Researcher: The target is a dienelactone hydrolase family protein from Sphingomonas sp.

Target sequence: MKNDIEINADPWAYQDGGVQLRGELYRPPTVSNGAAVLVVHEADGIGGNVREHCRRLAKLGYIAAAADMHGEGRVLQGDEMHAALATFRADPAHLRRRVRAALDALCELDGVQANRVAAIGFCFGGMTVLELA

Starting minibinder sequence: LKKEDLPYDLKEDYDIVIVFFDKDGDAVPVGLYNEDKNEFFTYYDDDDDDEDISIRYEKEDGKNYLVFKFFGDEIKLELDSLN

This is the structural model for those sequences.
Amino acid sequence: MKNDIEINADPWAYQDGGVQLRGELYRPPTVSNGAAVLVVHEADGIGGNVREHCRRLAKLGYIAAAADMHGEGRVLQGDEMHAALATFRADPAHLRRRVRAALDALCELDGVQANRVAAIGFCFGGMTVLELA
Amino acid sequence: LKKEDLPYDLKEDYDIVIVFFDKDGDAVPVGLYNEDKNEFFTYYDDDDDDEDISIRYEKEDGKNYLVFKFFGDEIKLELDSLN
Repeated sequence: MKNDIEINADPWAYQDGGVQLRGELYRPPTVSNGAAVLVVHEADGIGGNVREHCRRLAKLGYIAAAADMHGEGRVLQGDEMHAALATFRADPAHLRRRVRAALDALCELDGVQANRVAAIGFCFGGMTVLELA
Repeated sequence: LKKEDLPYDLKEDYDIVIVFFDKDGDAVPVGLYNEDKNEFFTYYDDDDDDEDISIRYEKEDGKNYLVFKFFGDEIKLELDSLN
């Protein structure tokens, strides 16, 4: 069974201080509208909610980029997840550098205009994108 | 709009945050949503008449939506699907 609209995630690799970040990039199936949206995941990592929003944005003509805050595309749960969040909360400068690396990488992509970029974050991602404001 | 002008409380998490950037890297506008309190805040630069970007909250038929316009397109996010 195929999707009626073929919006597949492309691997989107970037780095922050030697940490390999494995995000996901969603491109319009038609001509891009020239705008892009950075999407930052909930506490556990890139999951269904973020992916669905990225696909919806791409269907509307945006380049949508799901950031990886945990490294190596990891999806965390339980104590490991809470420890990761606690580390970010204890070091806002680190949180800011991590999300800024994603924003900078998005802005360097072909077809992305830095003056037509937005960032949206869910839960933990919300706290995260506030560091960009 | 500047970061120090936001109602930023480090102990409070927002369920959805949206930030838009101009070509100088300044955030304009910012939208913040807290589901538990059912509160939505927007912050605009008073001097920035950017008609291509807007954010609002809508409630329709028992469903809650974050509606934003980003360069001519209106994007409607159903908030209830986040739970």

Modeller: Every structure and effect discussed here is predicted, and none is measured.

Researcher: The first mutant is V19->I + E35->K + L82->I. Binder V19, in the first strand, pairs its backbone with target A119 and touches target V129. In the binder's loops, L82 rests on target F122 and E35 has no lasting contact. What happens?

Modeller: Predicted affinity increases, and this becomes the working design. I19 keeps the backbone bond but packs against target A133, I82 stays on target F122, and K35 remains free. Binder I75 and L77 lose their packing on target L57 and H53. Isoleucine may help by adding nonpolar surface while still suiting a strand, though no mutation can be credited individually.

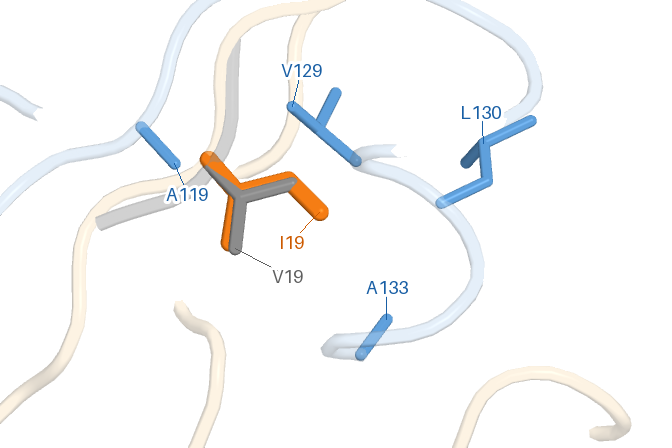
V19->I near target A119, V129, L130 and A133, with the old side chain gray, the new one orange and target residues blue. In every panel, a dashed line is a polar contact in that particular model; the text follows the consensus of the predictions, so the two can differ.

Researcher: What about F20->L + F70->Y? Binder F20 touches target A118, while F70, in the fifth strand, lies against target A35, V37, Y62, R116, V117 and A118.

Modeller: Predicted affinity is about the same, so the working design stands. L20 still touches target A118. Y70 keeps only target Y62, which gains a hydrogen bond from binder D73, and binder K3 loses its salt bridge to target E131. Keeping an aromatic ring at 70 may matter more than keeping all its contacts.

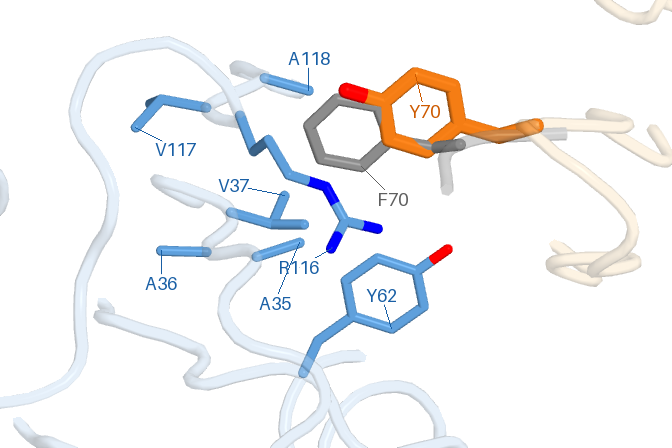
F70->Y among target A35, V37, Y62 and R116 to A118.

Researcher: And E74->D? Binder E74 sits in the sixth strand without a stable target contact.

Modeller: Predicted affinity holds level, and the mutation is left behind. D74 finds no partner either, so shortening this acidic side chain probably matters little.

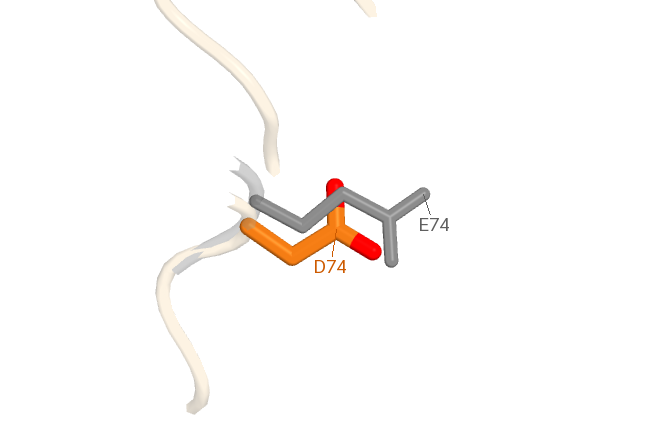
E74->D, with no target residue near enough to draw.

Researcher: Next is V17->I. Binder V17, in the first strand, pairs with the backbone of target G121 and packs against target helix residues G126, V129 and L130.

Modeller: Predicted affinity decreases, so valine stays. I17 has the same partners, but binder K3 and I19 lose touch with target A133, and I19 picks up target V129. The space against the helix may be too snug for an extra carbon.

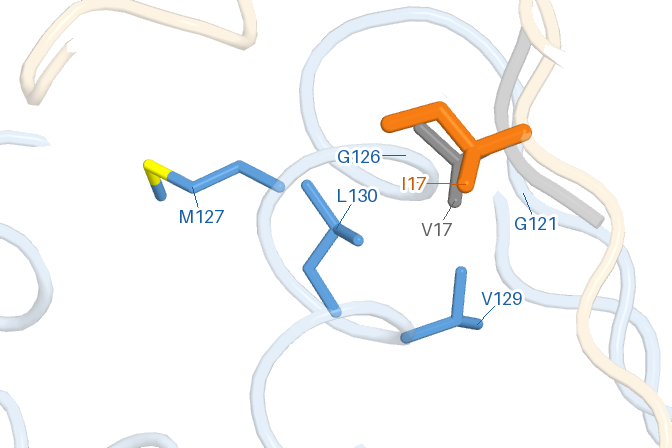
V17->I beside target G121, G126, V129 and L130.

Researcher: How does I19->F + I75->S + L77->T fare? Binder I19 contacts target A119 and A133. In the sixth strand, I75 leans on target L60 and Y62, and L77 grazes target H53, R56, I120 and F122.

Modeller: There is a large decrease in predicted affinity, and the mutant is dropped. It has no reliable placement on the target, so new contacts are unknown. A bulky ring at 19 or the loss of nonpolar surface at 75 and 77 could be responsible.

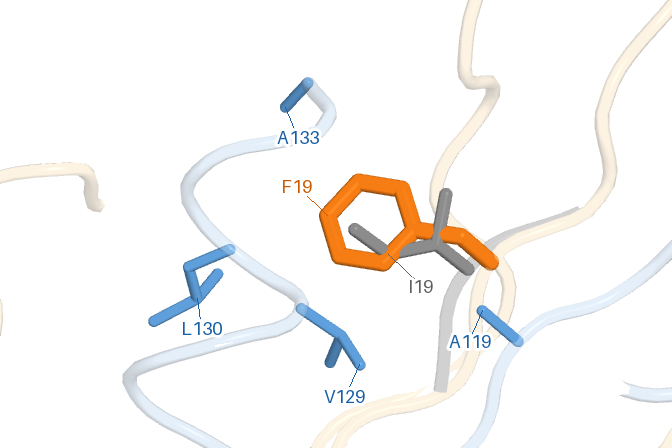
I19->F near target A119, V129, L130 and A133.

Researcher: Take Y8->F + Y14->K + D22->S, all in binder loops. Y8 has no persistent contact, Y14 brushes target C123, and D22 just reaches target N115.

Modeller: Predicted affinity decreases sharply, and the working design is unchanged. The mutant's position is uncertain, and such faint original contacts do not explain the loss.

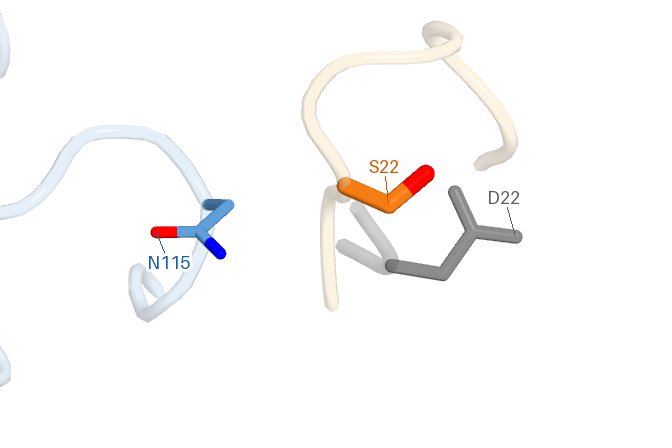
D22->S beside target N115.

Researcher: Now I19->V + F20->Y + F70->Q. These binder side chains lie on target A133, on target A118, and on the target patch around V37 and Y62, respectively.

Modeller: The mutant is set aside with a steep decrease in predicted affinity and no dependable pose. Valine at 19 is accommodated in the starting design, so suspicion falls more on the added polarity at 20 or the loss of the ring at 70.

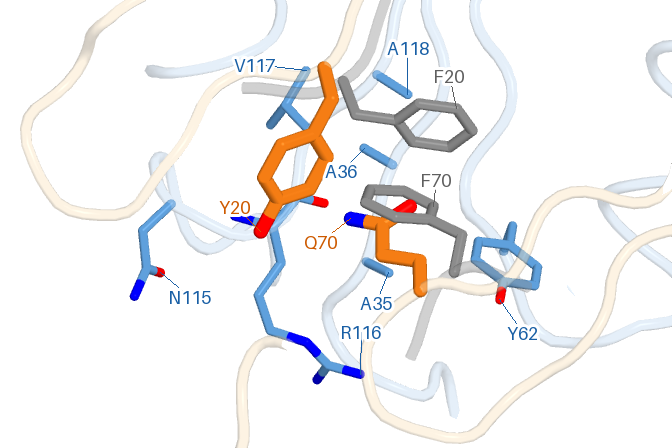
F70->Q and F20->Y with target A35, Y62 and N115 to A118.

Researcher: What does D15->P + I19->D do? Both are in the binder's first strand, whose backbone bonds to target C123 at 15 and target A119 at 19.

Modeller: Predicted affinity decreases greatly, and neither is kept. No convincing complex emerges. Proline lacks the amide hydrogen used in strand pairing, and aspartate at 19 would put charge in nonpolar surroundings, so either could do harm.

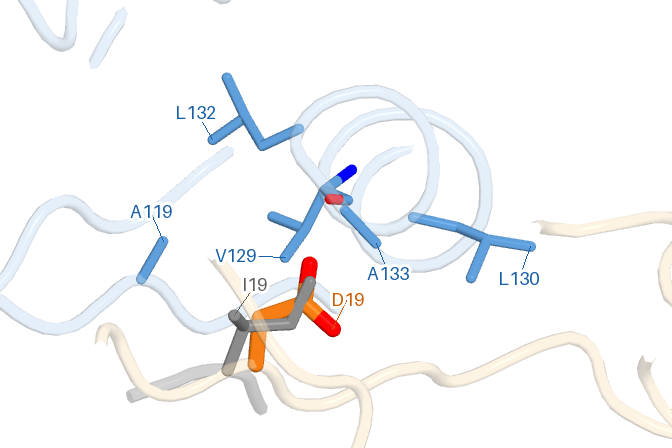
I19->D near target A119, V129, L132 and A133.

Researcher: Consider D13->I + I16->V + I53->R. Binder I16 packs against target I120 and F122. Neither D13, in a loop, nor I53, in the fourth strand, has a steady partner in the working design.

Modeller: Predicted affinity increases, and all three enter the working design. I13 touches target R89, C123 and M127, V16 keeps both partners, and R53 hydrogen-bonds to the backbone of target N115. Binder Y14 gains a backbone bond to target C123, while binder I19 trades target A133 for V129. Added contacts at both ends of the target strand plausibly help, though their shares cannot be separated.

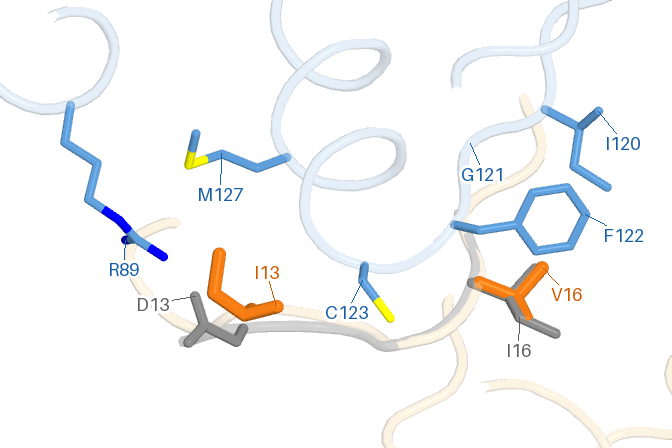
I16->V and D13->I with target R89, I120, F122, C123 and M127.

Researcher: And F68->L + D73->K? Binder F68, in the fifth strand, has no regular target contact, and D73, in the sixth, skims target Y62.

Modeller: This pair increases predicted affinity and is carried forward. L68 lightly touches target I120, K73 packs against target Y62, and binder I75 regains target L57. Binder V16 loses target I120, and binder I19 loses target L130. Lysine's long hydrocarbon stem may suit the tyrosine ring, but L68 could contribute too.

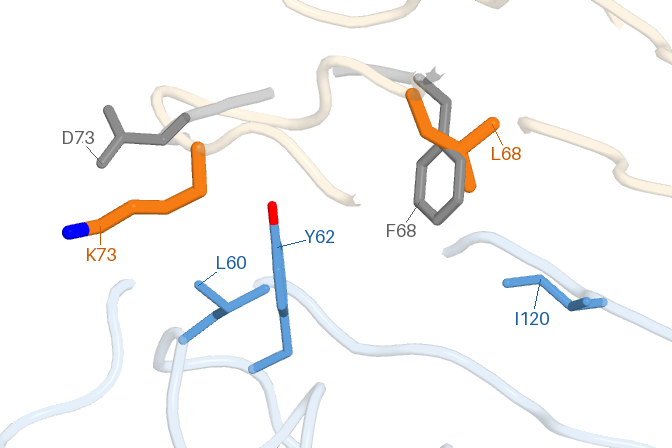
D73->K and F68->L near target L60, Y62 and I120.

Researcher: Next comes I19->L + R53->S. Binder I19 now rests on target V129, and R53 bonds to the backbone of target N115.

Modeller: Predicted affinity decreases markedly, so both are discarded. L19 keeps its backbone bond and reaches target V129, L132 and A133, while S53 loses contact. The missing hydrogen bond or leucine's weaker preference for strands may outweigh the wider packing.

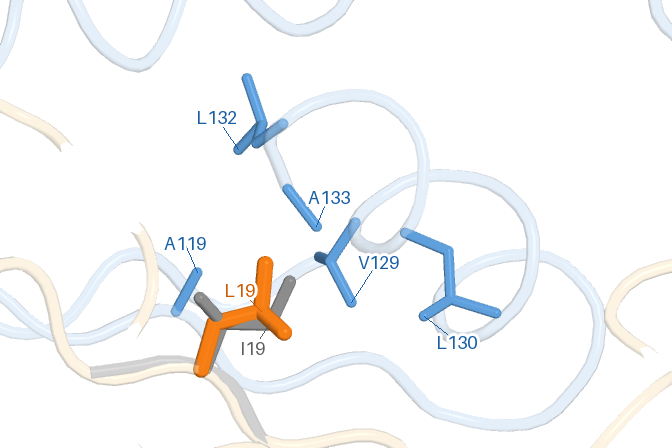
I19->L beside target A119, V129, L132 and A133.

Researcher: What of L1->F + V17->Q? Binder L1, at the chain's tip, grazes target A133, and V17 sits against target G126, V129 and L130.

Modeller: A large decrease in predicted affinity rules it out. F1 packs against target A133. Q17 keeps the strand pairing and adds a hydrogen bond to the backbone of target G126, but loses target V129. Burying a longer, polar side chain may cost more than that bond returns, although F1 could share the blame.

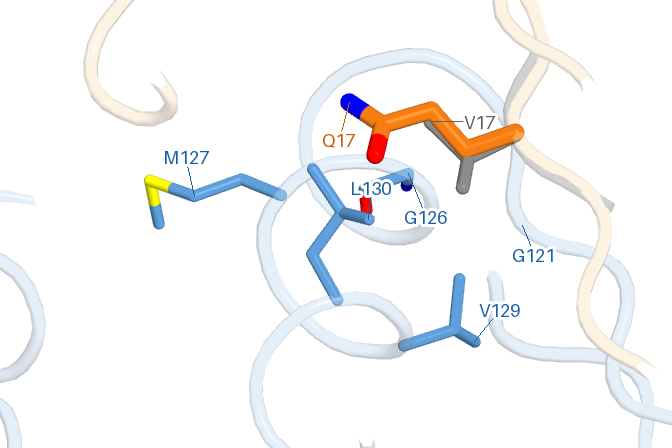
V17->Q with target G121, G126, V129 and L130.

Researcher: Then D15->L + V17->I + I19->H, at binder positions whose backbones pair with target C123, G121 and A119?

Modeller: Predicted affinity decreases heavily, and the working design stays. The binder shifts and all three positions lose their pairing, with binder V16 bonding to target G121 instead. L15 meets target F122, I17 meets target I120, and H19 only brushes target V117 and A118. The strand appears to slip out of register, perhaps because its new side chains fit the old sites poorly.

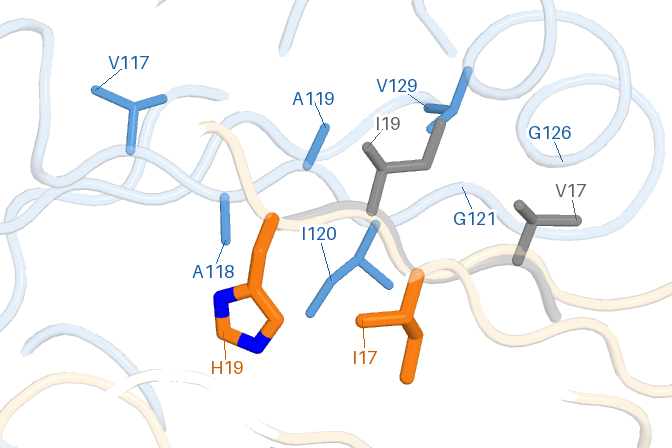
V17->I and I19->H with target V117 to G121, G126 and V129.

Researcher: How about V17->H + F70->I? Binder V17 faces target G126, V129 and L130, and F70 spans target A35, V37, Y62 and R116 to A118.

Modeller: Predicted affinity decreases substantially, and the pair is not retained. H17 loses target V129, I70 keeps only target V37 and Y62, and binder R53 loses its bond to target N115. Histidine may be too large and polar for 17. Since the tyrosine mutant sheds contacts at 70 without penalty, any cost there may reflect the missing ring.

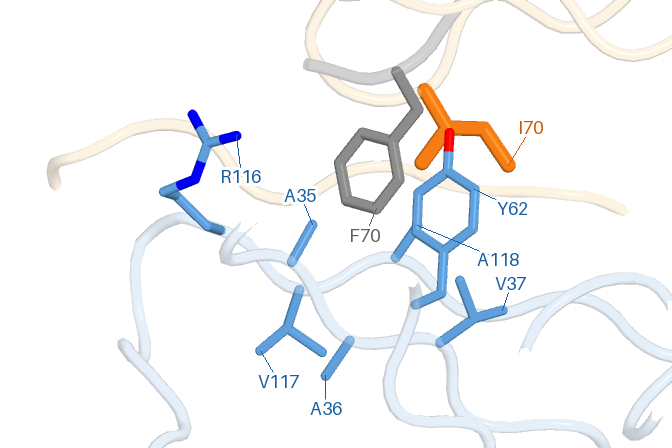
F70->I among target A35, V37, Y62 and R116 to A118.

Researcher: What happens with L1->I alone? Binder L1 makes only glancing contact with target A133.

Modeller: Predicted affinity increases, and I1 joins the working design. It touches target A133 just as lightly, so the contacts offer no explanation.

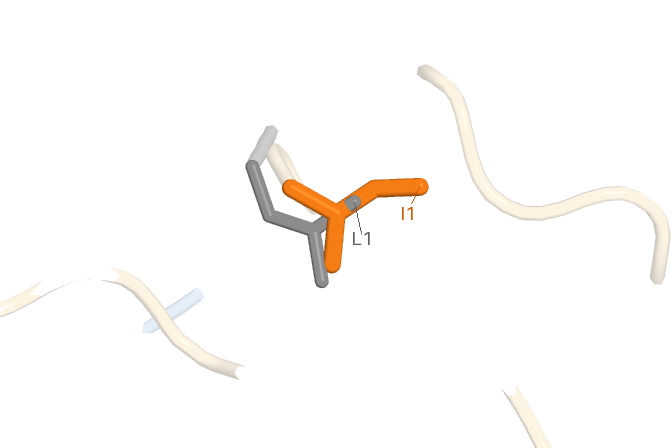
L1->I, with no target residue near enough to draw.

Researcher: Now V16->I + A27->V + F70->M. Binder V16 touches target F122, loop residue A27 touches target A133, and F70 covers the target patch around V37 and Y62.

Modeller: The decrease in predicted affinity is large, and none is adopted. I16 and V27 keep those partners, while M70 holds target V37 and Y62 but loses the rest of the patch. Crowding at 27 and the absent ring at 70 are both plausible causes.

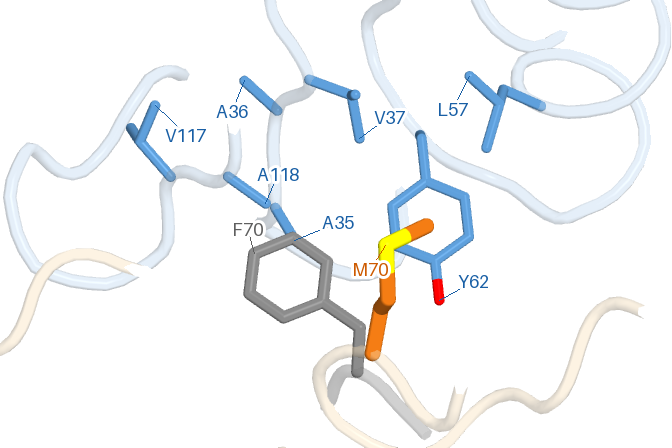
F70->M near target A35, V37, Y62, V117 and A118.

Researcher: And A27->S, at that binder loop position against target A133?

Modeller: Predicted affinity decreases sharply, so alanine remains. S27 still touches target A133, and binder I19 and F21 gain target A133 and A118, respectively. Lost contacts therefore do not explain it. The site may tolerate neither extra bulk nor a hydroxyl.

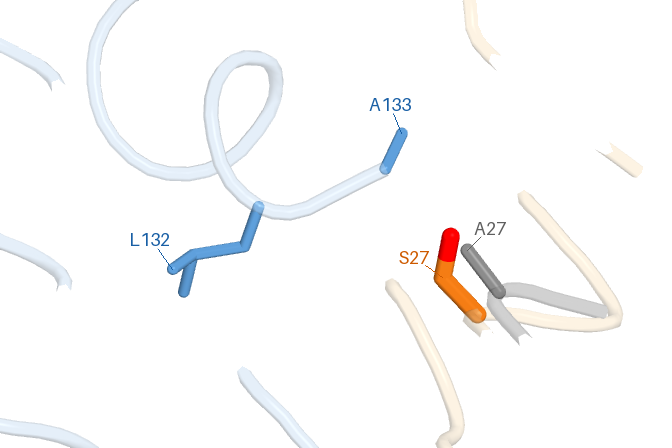
A27->S beside target L132 and A133.

Researcher: What about V17->W + F21->V + K73->W? Binder V17 lies against the target helix at G126, F21 pairs with target V117 and packs against target L103, V117 and L132, and K73 rests on target Y62.

Modeller: Predicted affinity decreases greatly, and the mutant is rejected. It cannot be placed with confidence. Tryptophan probably overfills position 17 and valine may leave a gap at 21, while the effect at 73 is unresolved.

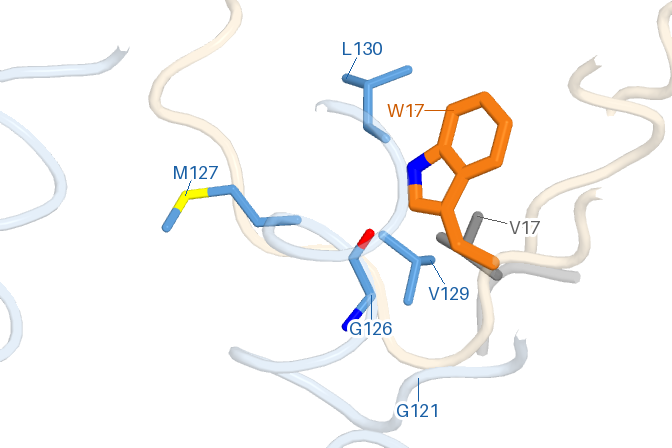
V17->W with target G121, G126, V129 and L130.

Researcher: Take V16->I + A27->Y + I75->V. Binder V16 contacts target F122, A27 contacts target A133, and I75 contacts target L57, L60 and Y62.

Modeller: Predicted affinity decreases steeply, leaving the working design as it is. All three keep their partners, though binder K3 stops packing against target E131. The contacts reveal little, but a poor fit for tyrosine would agree with the other replacements of A27.

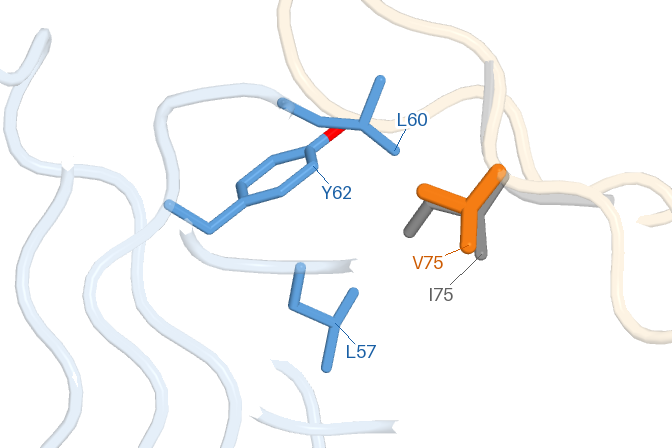
I75->V beside target L57, L60 and Y62.

Researcher: Which design is best overall?

Modeller: It carries L1->I + D13->I + I16->V + V19->I + E35->K + I53->R + F68->L + D73->K + L82->I. Its predicted affinity is far above the starting design's, and its interface is modelled with confidence.

Final sequence: IKKEDLPYDLKEIYDVVIIFFDKDGDAVPVGLYNKDKNEFFTYYDDDDDDEDRSIRYEKEDGKNYLVLKFFGKEIKLELDSIN

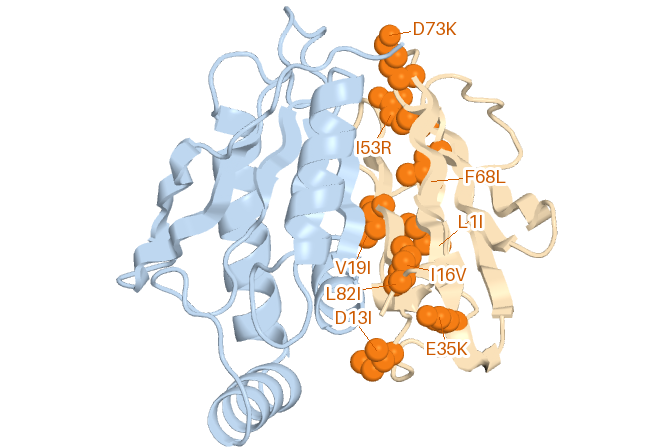
The whole final complex, with the target pale blue, the binder pale orange and side chains that differ from the start as orange spheres.

Researcher: What does this target want from a binder?

Modeller: The predictions favor a binder strand whose positions 15, 17, 19 and 21 pair with the backbones of target C123, G121, A119 and V117. Single mutations give the clearest support to valine at 17, alanine at 27 and, for unclear reasons, isoleucine at 1.

Combined mutants suggest a beta-branched nonpolar residue at 19, an aromatic ring at 70, and keeping binder F21 and I75 on their nonpolar patches. They also favor isoleucine at 13 near target M127, arginine at 53 reaching target N115, and lysine at 73 along target Y62.

The predictions argue against larger or polar residues at 17 and 27 and, less directly, against charge or rings at 19 and proline in the pairing strand. They favor side chains that fit closely and keep that strand in register.